Designing a minibinder against a COQ10 START domain protein

A tryptophan, with its broad aromatic ring system, sits among leucines, prolines and a phenylalanine in a largely nonpolar site on the target, a coenzyme Q-binding protein COQ10 START domain-containing protein from Phyllobacteriaceae. All structures here were modeled, and the effects on binding are computed estimates that no experiment has tested.

Target sequence: MPSNVFRFDESWHIPEATPQEVWEVLSDAELLPLWWGDVYKEVEPLDRKGKATVCSRARARARGALPYELNFIVEAAELEPGRLVVVKTFGDFDGLWRAELSPSGTSTQVQLTWQVTVLRPILKFLAPLLRPAFAWNHRWTTPRGEAGLKRYLAENKKRTA

Starting binder sequence: DDEENEEMRRAARAVYEIILTAAREILEDNDGGDDDDDEEVEFAYEMIREATRGYRLVLRRLQ

Folding the sequences together gives this model.
């Protein structure tokens, strides 16, 4: 793997939710502060109203485990209802976030890949320090995302039932 | 370039210090006679080791 590319894999198990139900949450960036609010503080759509479509963009403000905020653009790169969400991010670091969904009984399994590419020469030179920082941030953010998504879906079913 | 190298040293130190501060807070939160979450303590030490290794490597490249 190129030294300026960092990749992290994770798997989430979302109980009592169909792949389509999970997909509708994951594909809508405006919902991020509602379920992943520990990380995503604000999301503002840039070029659409309502449901995300391929090439739709939003501006995100986020904070991980480290004491600083990041501002970046998120772009829906691939959307396959009930099966796949691919998002590209542009900003301080370029990223790719891929979520592949599959049914598991009454639950949904989400296979996640985060990929971060460092292009700026100064940041590329700092890669040996950035790798542990990215790893720490991934370890801090992903359990909070999994728990938040489970909670969000469970609460929405109560309210609509 | 000497000015670019100084700027790189300052950036590397800033990142390193941020990582050490975050790891230290984890270690302090898990210290005090409660030993039920060794996994977080081990993670913090591993992060310190990895960041120290990375910091030394960056500094070596700037010499």
């Amino acid at each position: 793997m190129p030294s300026n590319v960092f990749r992290f894999d994770e798997s989430w198990h979302i109980p009592e939710a169909t792949p389509q139900e999970v997909w509708e949450v994951l594909s809508d960036a405006e919902l991020l502060p509602l379920w992943w609010g520990d990380v995503y503080k604000e999301v503002e759509p840039l070029d659409r109203k309502g449901k995300a479509t391929v090439c739709s963009r939003a501006r995100a403000r986020a904070r991980g485990a480290l004491p600083y905020e990041l501002n970046f653009i998120v772009e829906a790169a691939e959307l396959e209802p009930g099966r796949l969400v691919v998002v590209k991010t542009f900003g301080d670091f370029d990223g790719l976030w891929r979520a592949e969904l599959s049914p598991s009984g009454t639950s949904t399994q989400v296979q996640l890949t985060w990929q971060v590419t460092v292009l700026r020469p100064i940041l590329k030179f700092l890669a040996p320090l950035l790798r542990p920082a990215f790893a720490w941030n991934h370890r801090w953010t992903t359990p909070r995302g999994e728990a938040g998504l489970k909670r969000y879906l469970a609460e929405n079913k109560k309210r609509t039932a | 370039d000497d000015e670019e190298n100084e700027e790189m040293r300052r950036a590397a130190r800033a990142v390193y210090e941020i990582i050490l501060t975050a790891a230290r807070e984890i270690l302090e939160d898990n210290d005090g006679g409660d030993d039920d979450d060794d996994e977080e303590v081990e993670f913090a030490y591993e992060m310190i080791r990895e960041a120290t290794r990375g910091y030394r490597l960056v500094l070596r490249r700037l010499q």

The 63-residue binder met this site with two helices. In the first, Met8, Val15, Tyr16, Ile18 and Ile19 faced the target. In the second, Phe43 and Met47 lay against target Trp136, Tyr55 met target Leu129, and Val58, Arg61 and Leu62 gathered around target Phe125. Every mutation below was in the binder, and each candidate was built from the best design so far.

The first candidate changed leucine 57 to glycine and leucine 62 to tryptophan, and scored far below the start. These second-helix leucines had touched target Pro128 and Phe125 respectively, and the variant could not be placed reliably. Glycine may have loosened the helix, or tryptophan may have been too bulky.

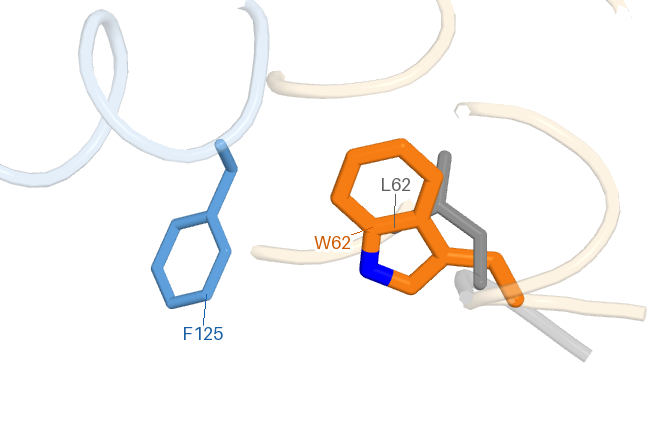
Leucine 62 to tryptophan beside target Phe125, with the old side chain gray, the new one orange and the target blue. In every panel, a dashed line is a polar contact in that particular model; some don't hold up in repeat predictions, and the text doesn't count them.

Methionine 8 to leucine, alanine 22 to isoleucine and glutamate 40 to asparagine together came out ahead in the prediction. On the first helix, Leu8 retained target Ile122 and Phe125, while Ile22 reached target Trp136, which binder Ile19 gave up. On the second, Asn40 hydrogen-bonded to target Arg139, where glutamate had found no lasting partner. Either the packing or the bond could have helped, and all three mutations were kept.

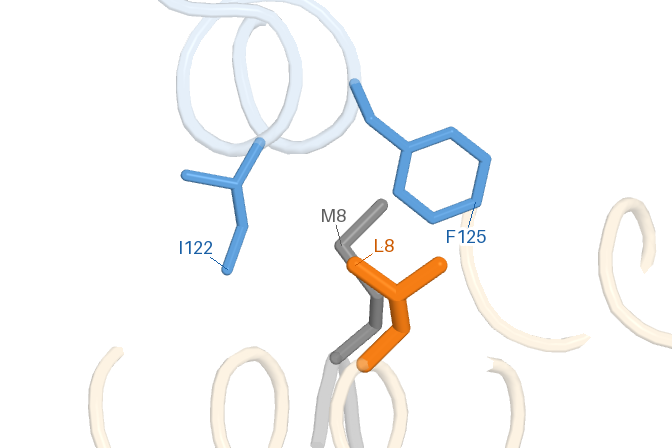
Methionine 8 to leucine, with target Ile122 and Phe125.

With glutamate 17 to arginine and valine 58 to isoleucine, predicted binding was about the same. Position 17 engaged the target in neither form. Ile58 added target Leu129 to the valine's contacts with Phe125, Leu126 and Pro128, but the pair brought no evident gain and was set aside.

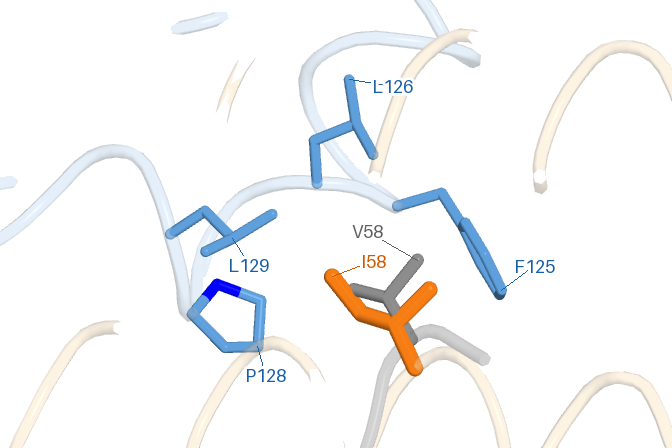
Valine 58 to isoleucine among target Phe125, Leu126, Pro128 and Leu129.

Changing methionine 47 to glutamine and alanine 51 to tryptophan gave a candidate that underperformed badly in silico. In the second helix, Met47 had rested on target Trp136, and Ala51 had grazed target Leu129 and Pro132. No dependable complex emerged, perhaps because glutamine was too polar or tryptophan lacked room.

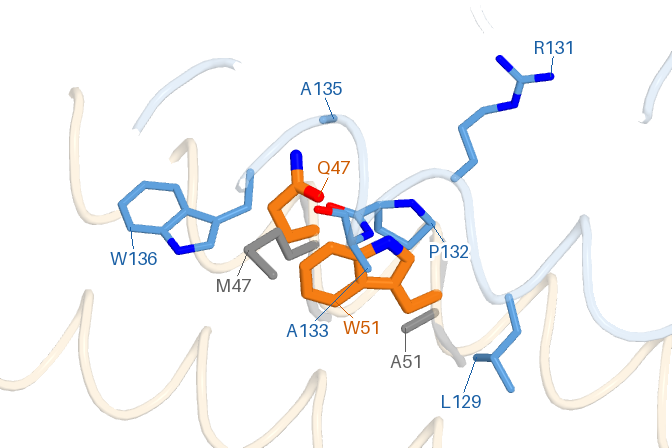
Alanine 51 to tryptophan and methionine 47 to glutamine, overlaid on the earlier pose near target Leu129, Pro132 and Trp136.

Next came isoleucine 19 to leucine and isoleucine 22 to glycine, which scored above the best design so far. Leu19 kept target Ala133 and traded Leu129 for Pro132, while Gly22 only brushed target Trp136. Binder Ile26 also eased off that ring, and Arg61 gained a hydrogen bond to the backbone of target Phe125. Less bulk may have let the helices settle differently. Both mutations were carried forward.

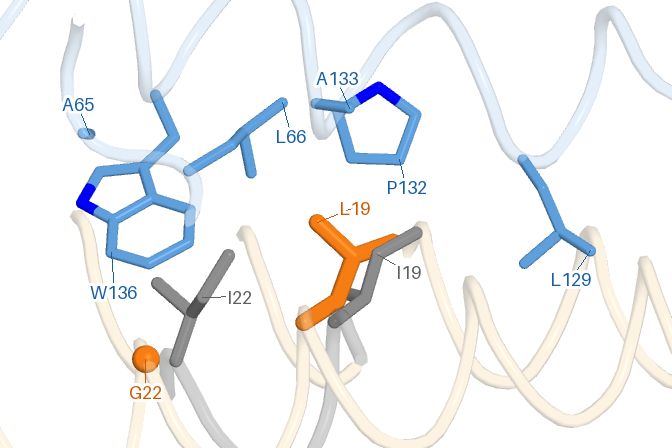
Isoleucine 19 to leucine and isoleucine 22 to glycine, with target Leu129, Pro132, Ala133 and Trp136.

Valine 15 to leucine, paired with valine 58 to isoleucine, made predicted binding stronger. Leu15 stayed on target Leu129, which Ile58 now reached from the other helix. Binder Ile18 gained target Tyr68, although the Arg61 hydrogen bond disappeared. Since Ile58 had brought no evident gain earlier, Leu15 or the combination plausibly improved the fit. Both were kept.

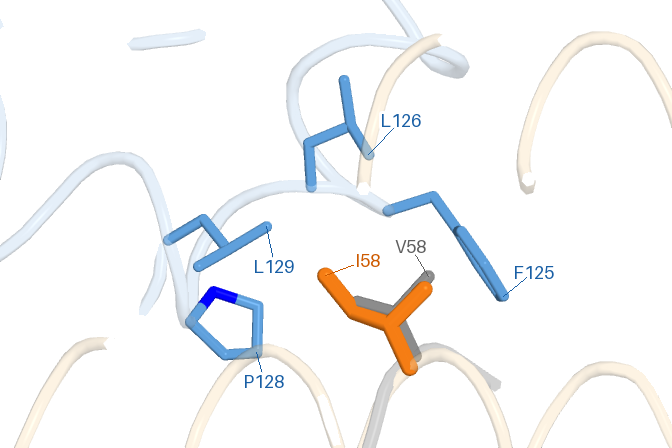
Valine 58 to isoleucine beside target Phe125, Leu126, Pro128 and Leu129.

A candidate carrying alanine 12 to valine and isoleucine 26 to valine came out far behind in the prediction. In the first helix, position 26 remained marginal at target Trp136, but Val12 pressed on target Leu129, which alanine had only skimmed. Binder Tyr55 lost that leucine, suggesting that added bulk displaced a useful contact.

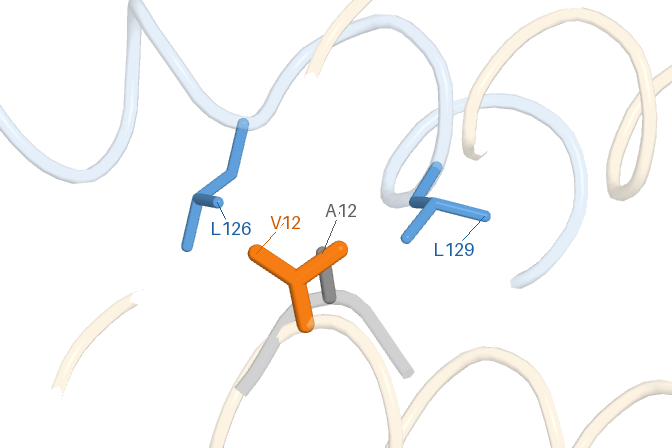
Alanine 12 to valine near target Leu126 and Leu129.

Glycine 32 to aspartate and threonine 52 to asparagine left the prediction essentially level. Neither position, in the connecting loop and second helix respectively, had a lasting target contact before or after, which probably explains the tolerance. Neither mutation was kept.

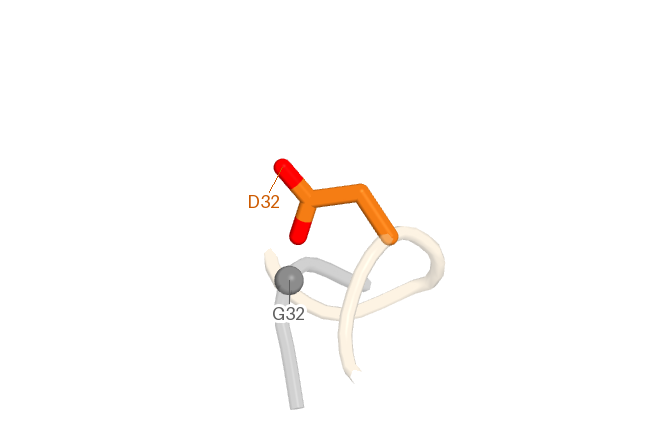
Glycine 32 to aspartate, with no target residue near enough to draw.

After methionine 47 to valine and arginine 61 to tyrosine, predicted binding was much weaker. Val47 still met target Trp136, and Tyr61 kept target Phe125 while adding the target's Met1, so the contacts do not readily explain the drop. Short, branched valine may have suited the helix or the ring less well than flexible methionine.

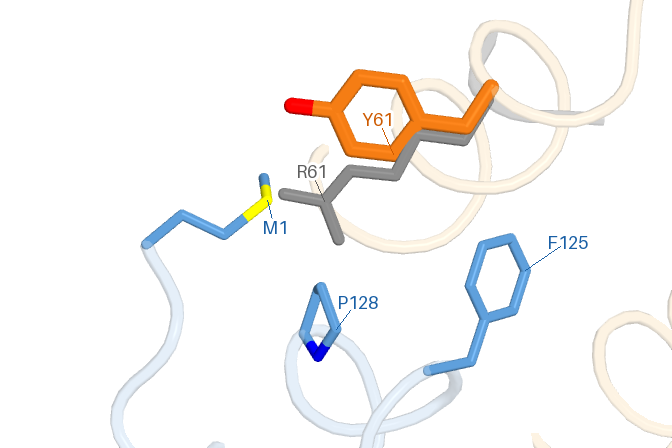
Arginine 61 to tyrosine, with target Met1, Phe125 and Pro128.

The pairing of tyrosine 55 to arginine with isoleucine 58 to valine scored far below the best design so far. Arg55 still touched target Leu129, but Val58 no longer reached it. That leucine thus lost a nonpolar neighbor and had a charged side chain in place of a ring, probably a poorer covering.

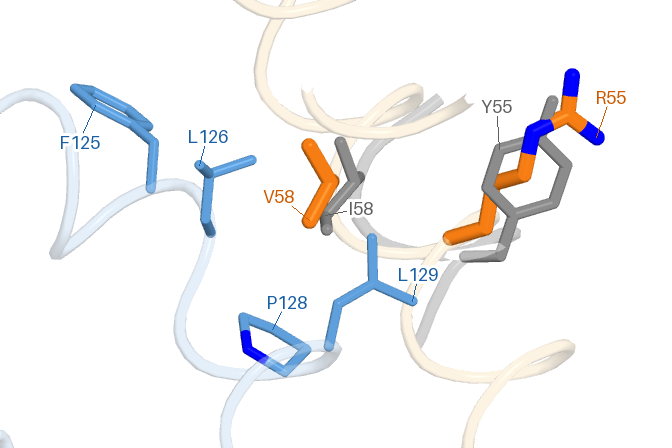
Isoleucine 58 to valine and tyrosine 55 to arginine, with target Phe125, Leu126, Pro128 and Leu129.

Glutamate 17 to arginine, arginine 24 to threonine and glutamate 39 to aspartate made no appreciable difference in silico. Positions 17 and 24 stayed off the interface, and either acid at 39 only grazed target Arg139. None was carried forward.

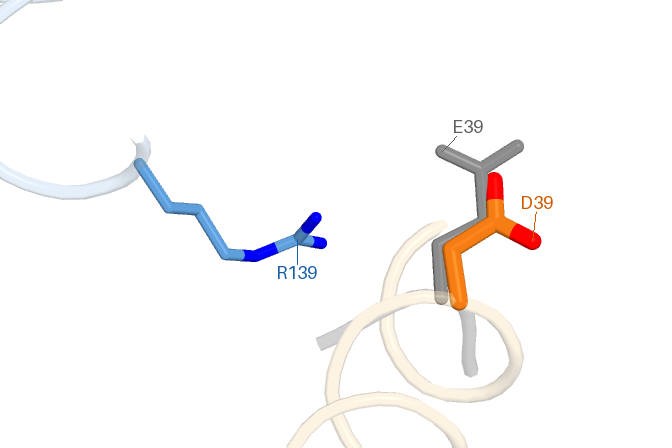
Glutamate 39 to aspartate near target Arg139.

Combining leucine 8 to tyrosine, phenylalanine 43 to glutamine and isoleucine 58 to tyrosine put the next candidate far behind in the prediction. Phe43 had spanned target Ala135, Trp136 and Arg139, while Leu8 and Ile58 shared target Phe125. The model found no trustworthy arrangement, possibly through losing a ring at one end and crowding the other.

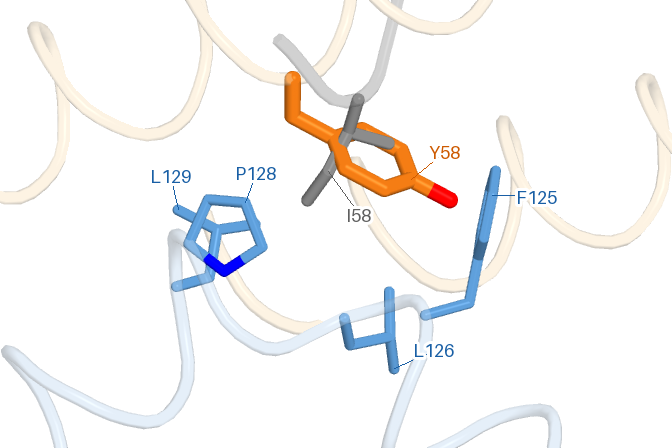
Isoleucine 58 to tyrosine among target Phe125, Leu126, Pro128 and Leu129.

Leucine 19 to serine, glycine 22 to aspartate and glutamate 39 to glutamine greatly weakened predicted binding. The binder's placement became uncertain. Serine could hardly replace leucine's cover of target Pro132 and Ala133, and aspartate may have brought an unwelcome charge near target Trp136.

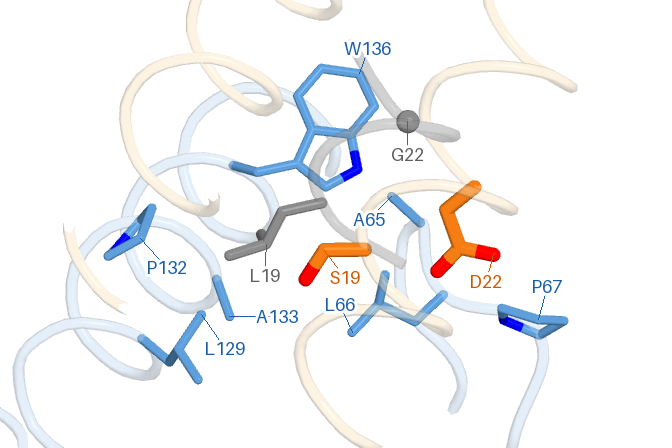
Leucine 19 to serine and glycine 22 to aspartate near target Leu66, Pro132, Ala133 and Trp136.

With leucine 8 to phenylalanine, leucine 15 to phenylalanine and tyrosine 16 to lysine, the design underperformed by a wide margin in silico. Leu8 had met target Ile122 and Phe125, and both Leu15 and Tyr16 had lain against target Leu129. No reliable complex was obtained, so oversized rings and a misplaced charge remain only possible causes.

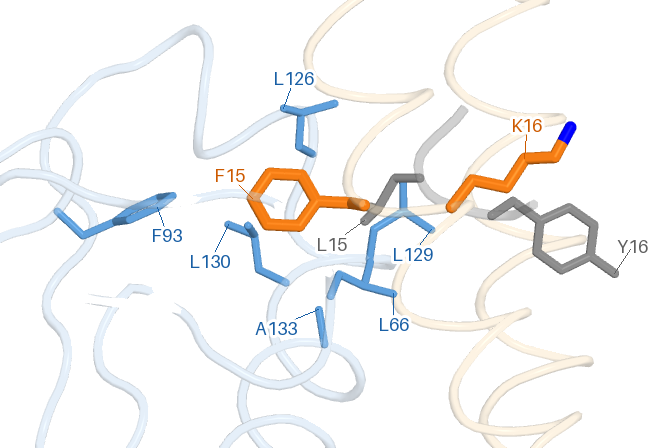
Leucine 15 to phenylalanine and tyrosine 16 to lysine near target Leu126, Leu129 and Leu130.

Phenylalanine 43 to isoleucine and leucine 62 to tyrosine together scored far below the best design so far. Ile43 kept target Trp136 and Arg139 but lost Ala135, while Tyr62 stayed on target Phe125. The Asn40 hydrogen bond vanished, Leu19 left target Pro132 and Ile58 left Phe125. New contacts along the first helix apparently did not compensate.

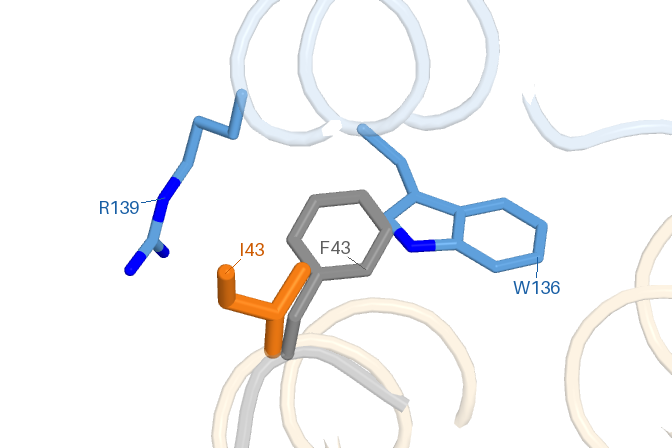
Phenylalanine 43 to isoleucine beside target Trp136 and Arg139, with the old binder overlaid on the new pose.

For leucine 8 to aspartate and leucine 62 to lysine, predicted binding was weaker. Asp8 remained against target Ile122 and Phe125, whereas Lys62 lost the leucine's hold on Phe125. Charged groups favor water, which probably made them poor partners for this nonpolar patch.

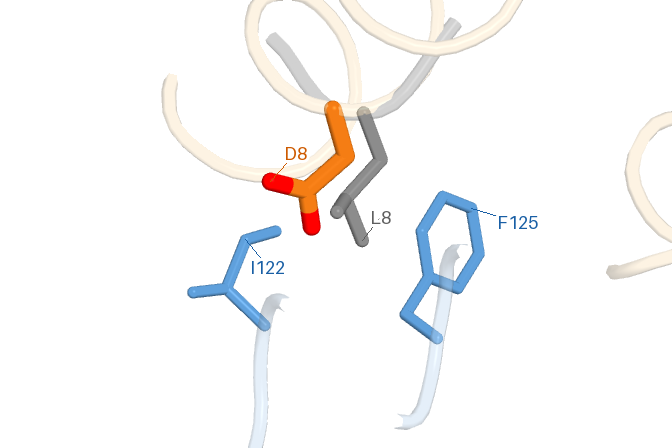
Leucine 8 to aspartate, with target Ile122 and Phe125.

Alanine 12 to threonine, glutamate 50 to methionine and isoleucine 58 to tryptophan came out far behind in the prediction. Glu50 had leaned on target Pro132, and Ala12 and Ile58 had both bordered target Leu126 and Leu129. The variant had no convincing placement, perhaps because larger side chains overfilled the space around those leucines.

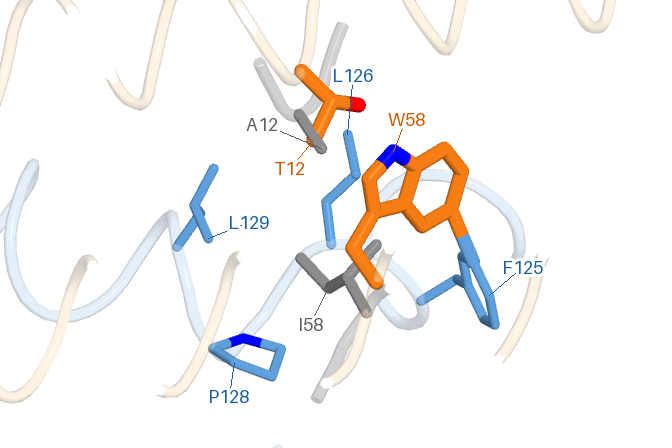
Isoleucine 58 to tryptophan and alanine 12 to threonine, with target Phe125, Leu126, Pro128 and Leu129.

Another candidate changed alanine 11 to valine and tyrosine 16 to valine, and underperformed severely in silico. Val11 made fuller contact with target Leu126 and Val16 still touched target Leu129, but binder Tyr55 lost Leu129. Extra bulk at 11 or the missing ring at 16 may have disturbed that cluster.

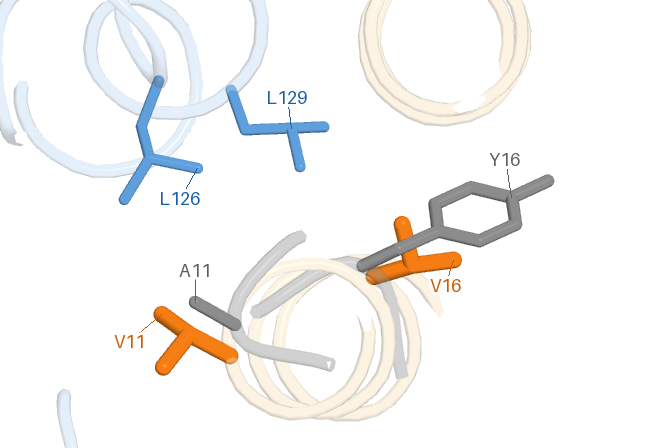
Tyrosine 16 to valine and alanine 11 to valine near target Leu126 and Leu129.

Leucine 19 to lysine with isoleucine 58 to tyrosine made predicted binding far weaker. Leu19 had covered target Pro132 and Ala133, and Ile58 had nestled between target Phe125 and Leu129. The new contacts could not be established, but a buried charge or an oversized ring could account for the result.

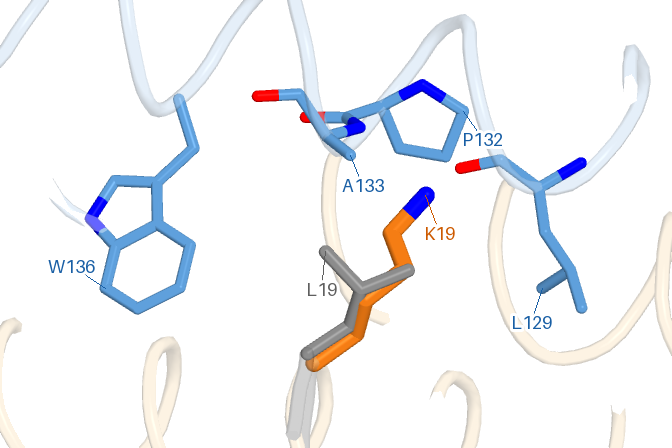
Leucine 19 to lysine, overlaid on the earlier pose near target Leu129, Pro132, Ala133 and Trp136.

The best design overall was the sixth candidate, which scored far above the start and had a confidently modeled interface. It differed from the start by Leu8, Leu15, Leu19, Gly22, Asn40 and Ile58.

Final binder sequence: DDEENEELRRAARALYEILLTGAREILEDNDGGDDDDDENVEFAYEMIREATRGYRLILRRLQ

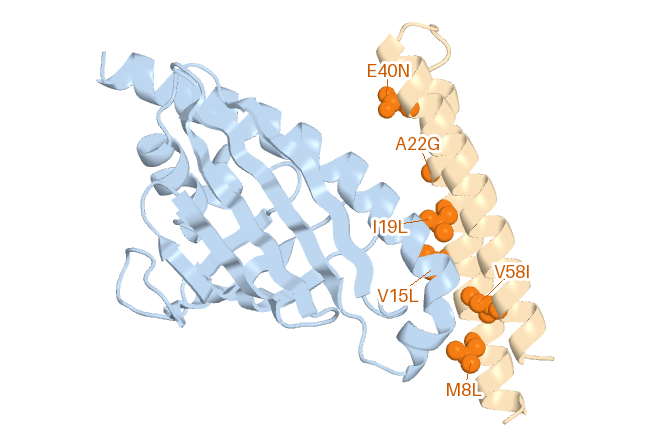
The final complex, with the target pale blue, the binder pale orange and side chains that differ from the start as orange spheres.

The predictions favored a closely fitted nonpolar face. Binder Leu15, Tyr16, Tyr55 and Ile58 surrounded target Leu129, while Leu8, Ile58, Arg61 and Leu62 covered target Phe125. Medium-sized aliphatic side chains suited position 18, against target Pro67 and Tyr68, and position 19, against target Pro132 and Ala133. Around target Trp136, the favored arrangement was aromatic Phe43 and flexible Met47, with little bulk at 22 and polar Asn40 bonding to target Arg139.

The predictions disfavored candidates with large rings at binder positions 8, 15, 51, 58 or 62, extra bulk at 11 or 12, or charged or strongly polar replacements on the nonpolar face. Because the mutations came in groups, these are patterns rather than verdicts on single residues. Positions away from the interface, such as 17, 24, 32 and 52, tolerated the polar substitutions tried.